# Minibinder substitutions against a DUF3775 domain-containing protein

The target is a DUF3775 domain-containing protein from Paracoccus.

Target sequence: MLHVTADKIAFVILLAREADSAHGNAARAELREFLDGLNADELAGLVAIMWVGRETFLPDELSEAFETAQAERGERPGDYLTAEPQLADFLEVGLAALGLSPEDEADRIQHPV

Starting binder sequence: SEKELRKAIRNFVIKNFPGLSLQDKAIRYGQKAVIESNEEAKEIAKEILGDKYEEFEKAVKAV

Predicted starting complex, target first:
Amino acid sequence: MLHVTADKIAFVILLAREADSAHGNAARAELREFLDGLNADELAGLVAIMWVGRETFLPDELSEAFETAQAERGERPGDYLTAEPQLADFLEVGLAALGLSPEDEADRIQHPV
Amino acid sequence: SEKELRKAIRNFVIKNFPGLSLQDKAIRYGQKAVIESNEEAKEIAKEILGDKYEEFEKAVKAV
């Protein structure tokens, strides 16, 4: 169980990639503002997915990763996430390891006509 | 097993160190040091773990 919707994960990935561009400071600030709007469960969900992508936890351990991130008291998850230079890559790898795609989740409703 | 070693290292760090960034570095380098027998990672893990390094080694050896 992810605790955060696929469209929110996809938006985080988009902002994190833009944060690596020549205009990274603006995108990083926007990423922080978006994360500040998420609740604690959504933030812990993002951290858990990133940890799966980094192989700190196995895909089977997603619930344990979530509980660990949820219990953390020393650093705010939003600050941690924005400080990770490979955030987008790790989230994508984590979703793939879990058998998910943010684009597939967000798609269908859109029709080009 | 390697799976059990990875969990023991992760759990030790989470129990003893607050802060997601610090935990992340300690886990990554601690796992490399133990599982890959990486000498550079071991030195970095010693710096991060500080005075907890001896306890870390004991916890790993108990696995």
């Amino acid at each position: 169980m992810l605790h955060v919707t696929a469209d929110k994960i996809a938006f985080v990935i988009l902002l994190a990639r833009e944060a690596d561009s020549a205009h990274g400071n603006a995108a990083r600030a926007e990423l922080r503002e978006f994360l500040d709007g998420l609740n604690a469960d959504e933030l812990a969900g993002l951290v858990a997915i990133m940890w799966v992508g980094r192989e700190t936890f196995l895909p089977d351990e997603l619930s344990e990763a979530f509980e660990t991130a949820q219990a953390e008291r020393g650093e705010r998850p939003g600050d941690y996430l924005t400080a990770e230079p490979q955030l987008a890559d790790f989230l994508e790898v984590g979703l793939a390891a879990l058998g998910l795609s943010p684009e597939d989740e967000a798609d269908r409703i859109q029709h080009p006509v | 097993s390697e799976k059990e070693l990875r969990k023991a290292i992760r759990n030790f760090v989470i129990k003893n160190f607050p802060g997601l960034s610090l935990q992340d570095k300690a886990i990554r380098y601690g796992q490399k040091a133990v599982i890959e027998s990486n000498e550079e990672a071991k030195e970095i893990a010693k710096e991060i773990l500080g005075d907890k390094y001896e306890e870390f080694e004991k916890a790993v050896k108990a696995v």

Nothing here is measured in the lab: all structures and outcomes are computed predictions.

## 1. Asp24 to Pro

Asp24, in the binder's second helix, rests against target Tyr80 and Arg54 and forms a salt bridge with the latter. Proline probably impairs binding, according to the prediction. No reliable pose emerges, plausibly because proline lacks the backbone NH that a helix needs. The starting design remains the parent sequence.

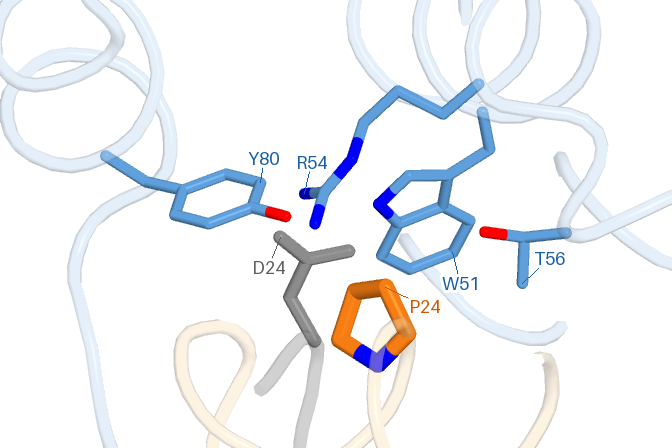
Asp24 to Pro near target Trp51, Arg54, Thr56 and Tyr80, with the old side chain gray, the new one orange and target residues blue. The close-ups each come from a single predicted structure, whose polar contacts are dashed; some don't hold up in repeat predictions, and the text doesn't count them.

## 2. Leu20 to Asp and Ile27 to Ala

On the binder's second helix, Leu20 nestles among target Trp51, Glu72, Pro77 and Tyr80, while Ile27 meets target Thr56. If both substitutions were made, binding would be expected to suffer. The variant has no dependable placement. Both changes remove hydrophobic surface, so either could be responsible, and neither is kept.

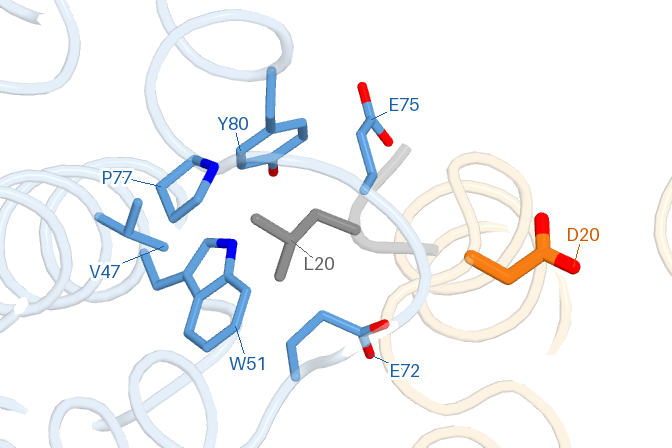
Leu20 to Asp, overlaid on the parent pose near target Trp51, Glu72, Pro77 and Tyr80.

## 3. Arg10 to Lys and Ile27 to Ala

Binder Arg10, in the first helix, lies against target Phe57 and pairs with target Glu61 and Glu64; binder Ile27 touches target Thr56. With lysine and alanine in place, predicted binding is weaker than for the parent sequence. The pose is uncertain. Lysine keeps the charge but offers fewer hydrogen-bond donors, although its effect cannot be separated from alanine's.

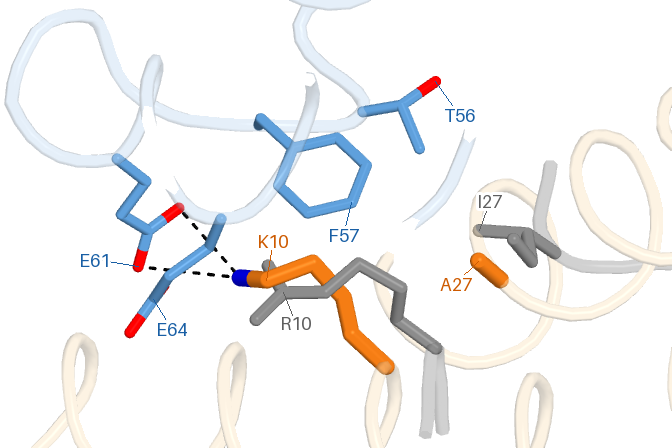
Arg10 to Lys and Ile27 to Ala, with target Thr56, Phe57, Glu61 and Glu64.

## 4. Arg28 to Met

Arg28, in the binder's second helix, lies against target Arg54, bringing two positive charges together. Modelling suggests that methionine hinders recognition of the target. No convincing complex forms. Removing a like charge would normally seem helpful, and the contacts do not explain the loss.

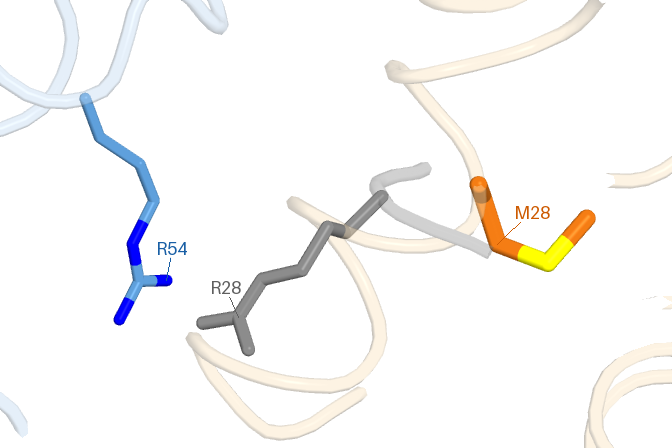
Arg28 to Met, overlaid on the parent pose beside target Arg54.

## 5. Gln31 to Tyr

Gln31, further along the binder's second helix, only grazes target Thr56. Tyrosine here is a predicted improvement on the parent sequence. It lies against Thr56 and hydrogen-bonds to that residue's backbone. A large ring with a polar tip probably suits this loop by supplying both surface contact and a bonding partner. Tyr31 is carried forward.

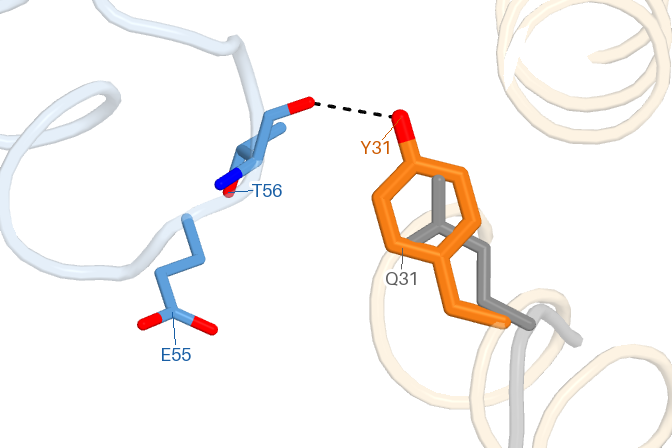
Gln31 to Tyr, with target Glu55 and Thr56.

## 6. Leu20 to Asp

Binder Leu20 contacts target Trp51, Glu72, Pro77 and Tyr80, and now also bonds through its backbone to target Glu75. Aspartate alone is predicted to impair binding severely. No trustworthy pose remains. Placing a charge among aromatic rings and near glutamates is probably costly, which could also account for step 2.

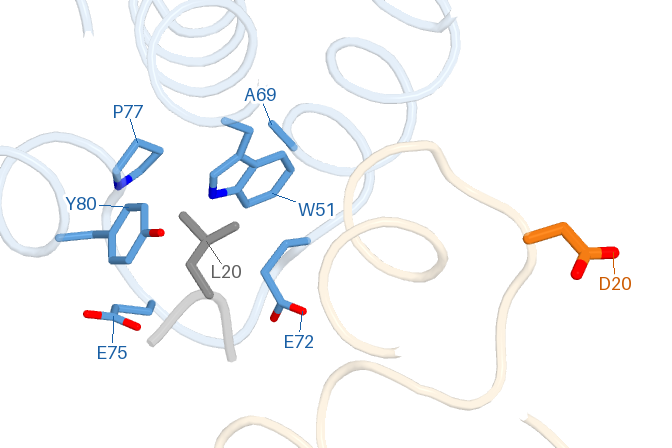
Leu20 to Asp, overlaid on the parent pose near target Trp51, Glu75, Pro77 and Tyr80.

## 7. Arg10 to Ile

Binder Arg10 still leans on target Phe57 and makes salt bridges with target Glu61 and Glu64. If isoleucine replaced it, modelled binding would be badly compromised. The binder's position becomes uncertain. Isoleucine might cover some of the aromatic ring but cannot pair with either glutamate, suggesting that hydrophobic contact is insufficient here.

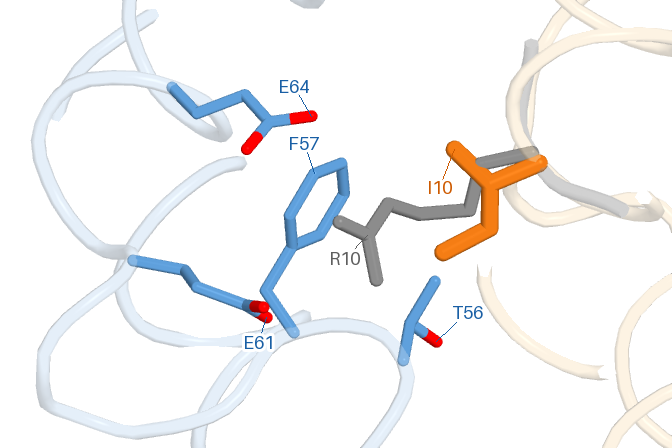
Arg10 to Ile, overlaid on the parent pose near target Phe57, Glu61 and Glu64.

## 8. Gly19 to Lys

Gly19, in the loop between the binder's first two helices, makes a backbone hydrogen bond to target Glu72. With lysine in place, computed binding is weaker than for the parent sequence. No clear pose is found, despite the acidic neighbors available to lysine. The turn may need a backbone shape that glycine adopts more easily.

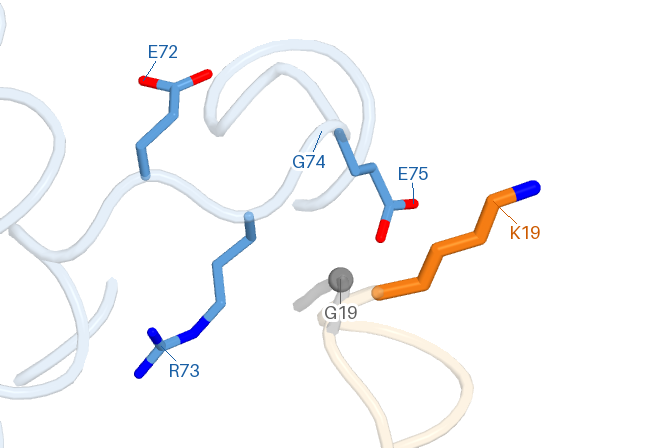
Gly19 to Lys, with target Glu72, Arg73, Gly74 and Glu75.

## 9. Gln23 to Arg

Gln23, in the binder's second helix, hydrogen-bonds to target Glu72. Modelling suggests that arginine greatly enhances recognition of the target. Arg23 bonds to the backbone of target Thr68, and the pose shifts. Binder Arg6 trades a bond to the target's Glu55 backbone for one to the Thr56 backbone, and gains contact with target Leu58 and a salt bridge with Glu61. Binder Lys3 lets go of target Leu58 and Asp60.

Arginine's long reach probably suits the backbone oxygens near the end of this target helix, though the repositioning may contribute too. Arg23 joins Tyr31 in the parent sequence.

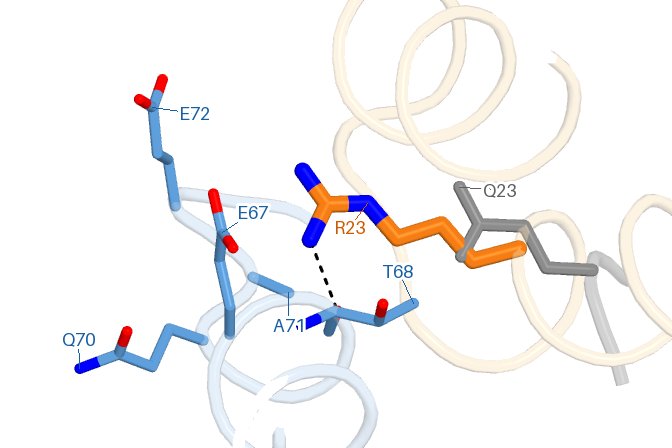
Gln23 to Arg, with target Glu67, Thr68, Gln70 and Glu72.

## 10. Arg6 to Met

Arg6, in the binder's first helix, now engages the target's Thr56 backbone, Leu58 and Glu61. Methionine is a large predicted regression from the parent sequence. The complex has no well-supported arrangement. Methionine is long and flexible but can supply neither the hydrogen-bond donor nor the charge, which likely explains the loss.

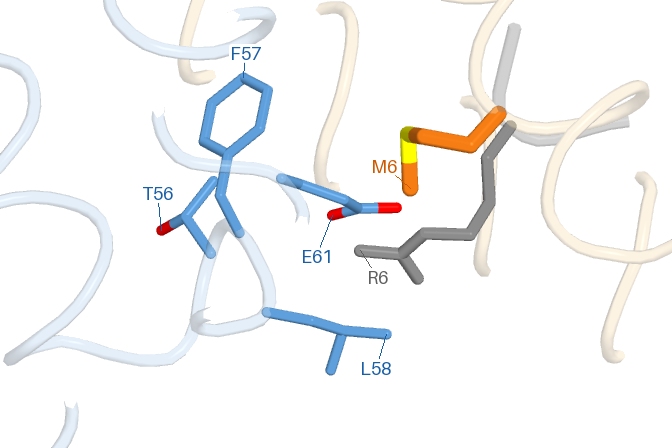
Arg6 to Met, overlaid on the parent pose near target Thr56, Leu58 and Glu61.

## 11. Asp24 to Asn

Binder Asp24 pairs with target Arg54 and both touches and hydrogen-bonds to target Tyr80. Asparagine is predicted to make little difference to binding. It instead contacts target Trp51 and Thr56, hydrogen-bonding to the latter, while other contacts reshuffle. The Arg54 salt bridge therefore seems replaceable, supporting backbone disruption as the explanation for step 1. The parent sequence keeps Asp24.

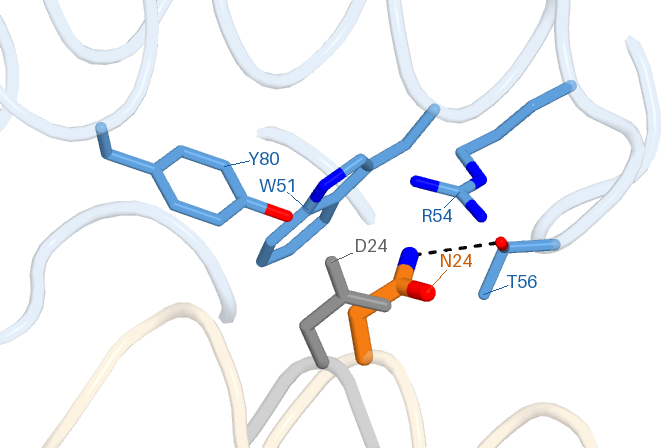
Asp24 to Asn, with target Trp51, Arg54, Thr56 and Tyr80.

## 12. Arg6 to Lys

Binder Arg6 bonds to the target's Thr56 backbone, rests on Leu58 and pairs with Glu61. If lysine took its place, binding would be expected to weaken sharply. The pose moves, leaving Lys6 just brushing target Glu55, and binder Leu20 loses contact with target Ala69. Charge alone appears inadequate; arginine's broad guanidinium group may be needed to serve several partners at once.

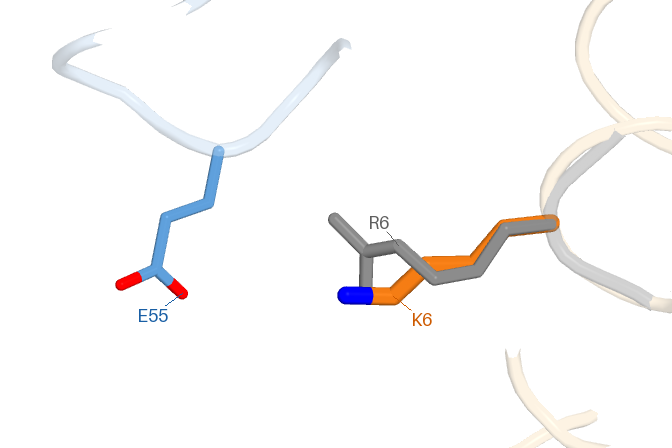
Arg6 to Lys near target Glu55, with the parent binder overlaid on the new pose.

## 13. Arg6 to Glu

This substitution reverses the charge of the binder residue that meets target Thr56, Leu58 and Glu61. With glutamate in place, predicted binding is far weaker than for the parent sequence. Glu6 sits close to target Glu61, so repulsion probably replaces attraction. New contacts from binder Lys3 to target Asp60 and from binder Pro18 to target Arg73 do not compensate.

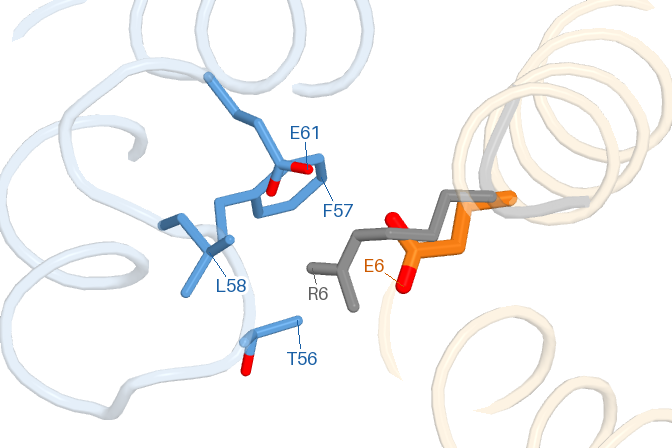
Arg6 to Glu, with target Thr56, Phe57, Leu58 and Glu61.

## 14. Pro18 to Tyr

Pro18, in the binder's connecting loop, shares a backbone-to-backbone hydrogen bond with target Glu72. Modelling suggests that tyrosine strongly hinders recognition of the target. The variant cannot be placed reliably. Tyrosine could in principle make the same bond, so proline's contribution may be to hold the loop in shape.

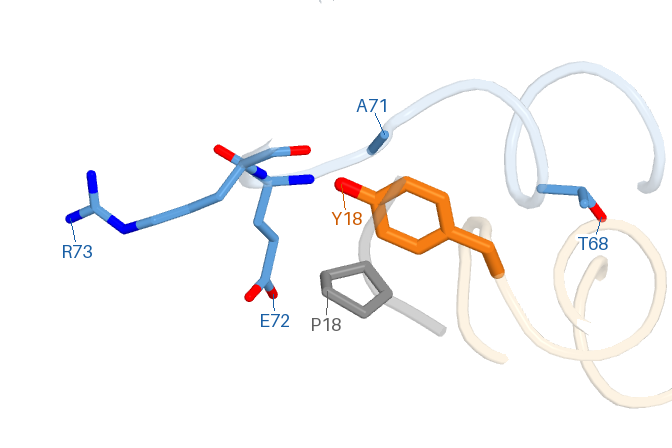
Pro18 to Tyr, overlaid on the parent pose near target Thr68, Ala71, Glu72 and Arg73.

## 15. Arg10 to Ala and Pro18 to Ser

Binder Arg10 lies against target Phe57 and Glu64 and pairs with Glu61, while binder Pro18 bonds to the backbone of target Glu72. Together, the substitutions are a large computed regression from the parent sequence. No credible pose results. Alanine removes a salt bridge and serine probably loosens the loop, but their shares of the loss are unknown.

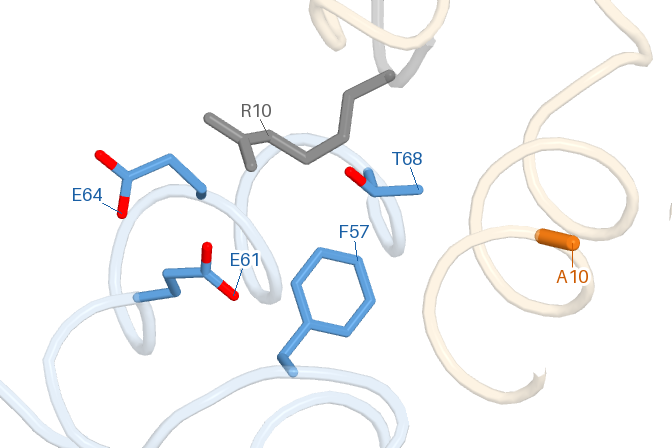
Arg10 to Ala, overlaid on the parent pose near target Phe57, Glu61, Glu64 and Thr68.

## 16. Arg10 to Glu

Here binder Arg10, which contacts target Phe57, Glu61 and Glu64, becomes acidic. Glutamate is predicted to impair binding heavily. The pose is again unresolved. A negative charge facing two glutamates is likely repulsive, and every replacement tried so far fits a preference for arginine.

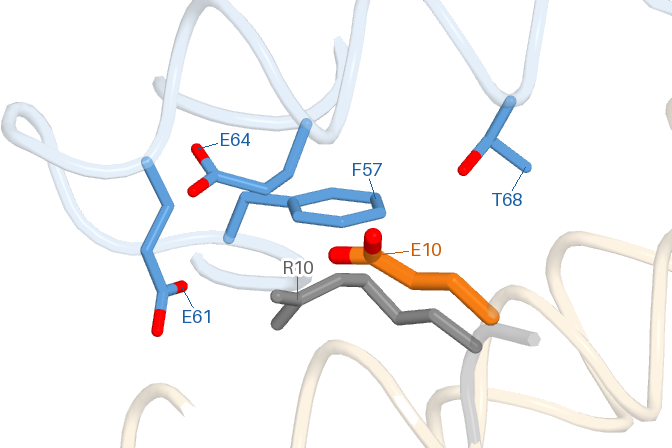
Arg10 to Glu, with target Phe57, Glu61, Glu64 and Thr68.

## 17. Arg23 to Val and Tyr31 to Glu

Binder Arg23 bonds to the target's Thr68 backbone, while binder Tyr31 only skims target Thr56 and Phe57 in the current pose. If both substitutions were made, predicted binding would be greatly compromised. No dependable complex emerges. Valine's side chain cannot hydrogen-bond and glutamate adds negative charge near an acidic surface; either or both may matter.

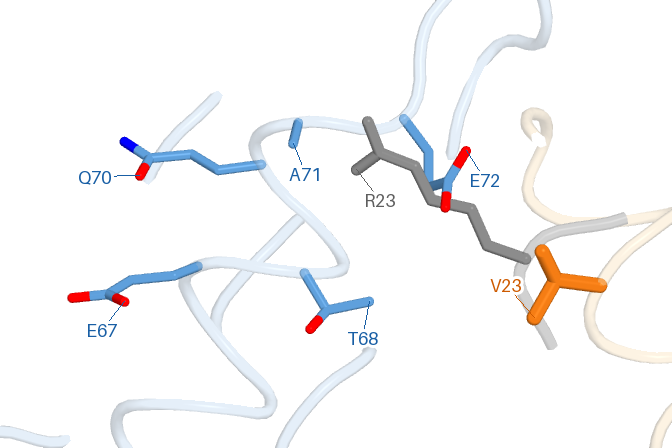
Arg23 to Val, with target Glu67, Thr68, Gln70 and Glu72.

## 18. Asn16 to His and Ser21 to Ile

Asn16, in the binder's first helix, has no persistent target contact. Ser21, early in its second helix, hydrogen-bonds to target Glu75. With histidine and isoleucine in place, predicted binding is much stronger than for the parent sequence.

His16 also makes no lasting contact, whereas Ile21 rests against target Glu75 and Tyr80 and bonds to Glu75 through its backbone. Binder Lys7 and Arg10 gain salt bridges with target Glu64, and binder Lys3 regains target Leu58 as binder Arg6 releases Leu58 and Glu61. Added hydrophobic contact beside Leu20 is a plausible explanation, but neither substitution is tested alone. Both are carried forward.

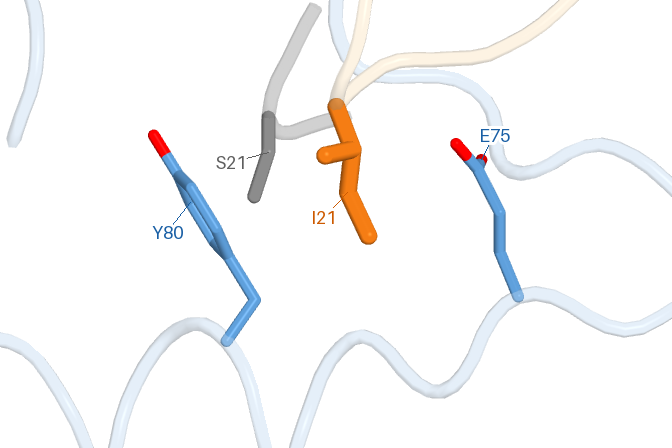
Ser21 to Ile, with target Glu75 and Tyr80.

## 19. Lys7 to Arg and Leu22 to Phe

Lys7, in the binder's first helix, pairs with target Glu64, and Leu22, in its second, lightly touches target Glu75. Modelling suggests that these substitutions greatly hinder recognition of the target. Arg7 pairs with target Glu61 instead, and Phe22 remains marginal. Binder Arg10, Ile14 and Leu20 lose contact with target Glu64, Glu67 and Gln70, respectively. The interface may be loosening, but the responsible change is not isolated, and neither is kept.

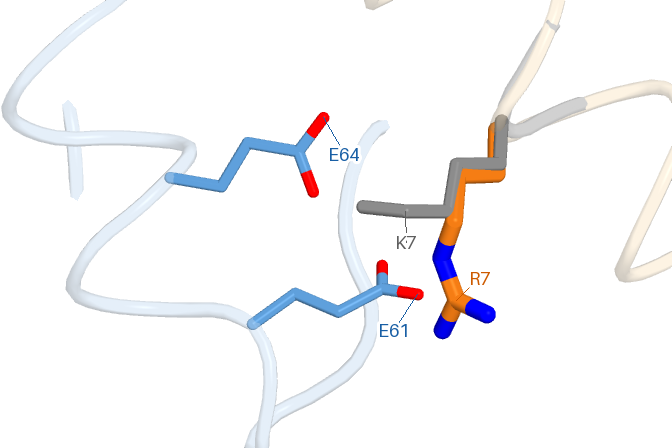
Lys7 to Arg, with target Glu61 and Glu64.

## The resulting design

The best design comes from step 18 and carries His16, Ile21, Arg23 and Tyr31. It has a confidently modelled interface and is predicted to bind far better than the starting binder.

Final binder sequence: SEKELRKAIRNFVIKHFPGLILRDKAIRYGYKAVIESNEEAKEIAKEILGDKYEEFEKAVKAV

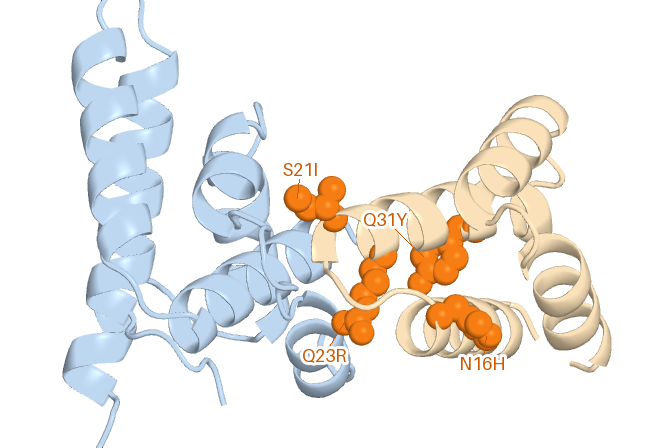
The final complex, with the target pale blue, the binder pale orange and side chains that differ from the start as orange spheres.

## What this target wants from a binder

The predictions favor basic side chains on the binder's first helix, facing target Asp60, Glu61 and Glu64. Binder Arg10 is central, with Lys3 and Lys7 adding salt bridges. Binder Arg6 outperforms every replacement tried, although it is less engaged in the final pose.

They also favor hydrophobic contact around target Trp51, Pro77 and Tyr80, supplied by binder Leu20 and probably reinforced by Ile21. The target's backbone offers further anchors, suiting arginine at binder position 23, near target Glu67 and Thr68, and tyrosine at position 31, near target Thr56. Binder position 24 accepts either aspartate or asparagine.

The predictions argue against acids at binder positions 6, 10 and 20, proline at position 24, and replacing Pro18 or Gly19 in the loop. They also caution against assuming that lysine can stand in for arginine, or that removing a like charge, as at binder Arg28, will help.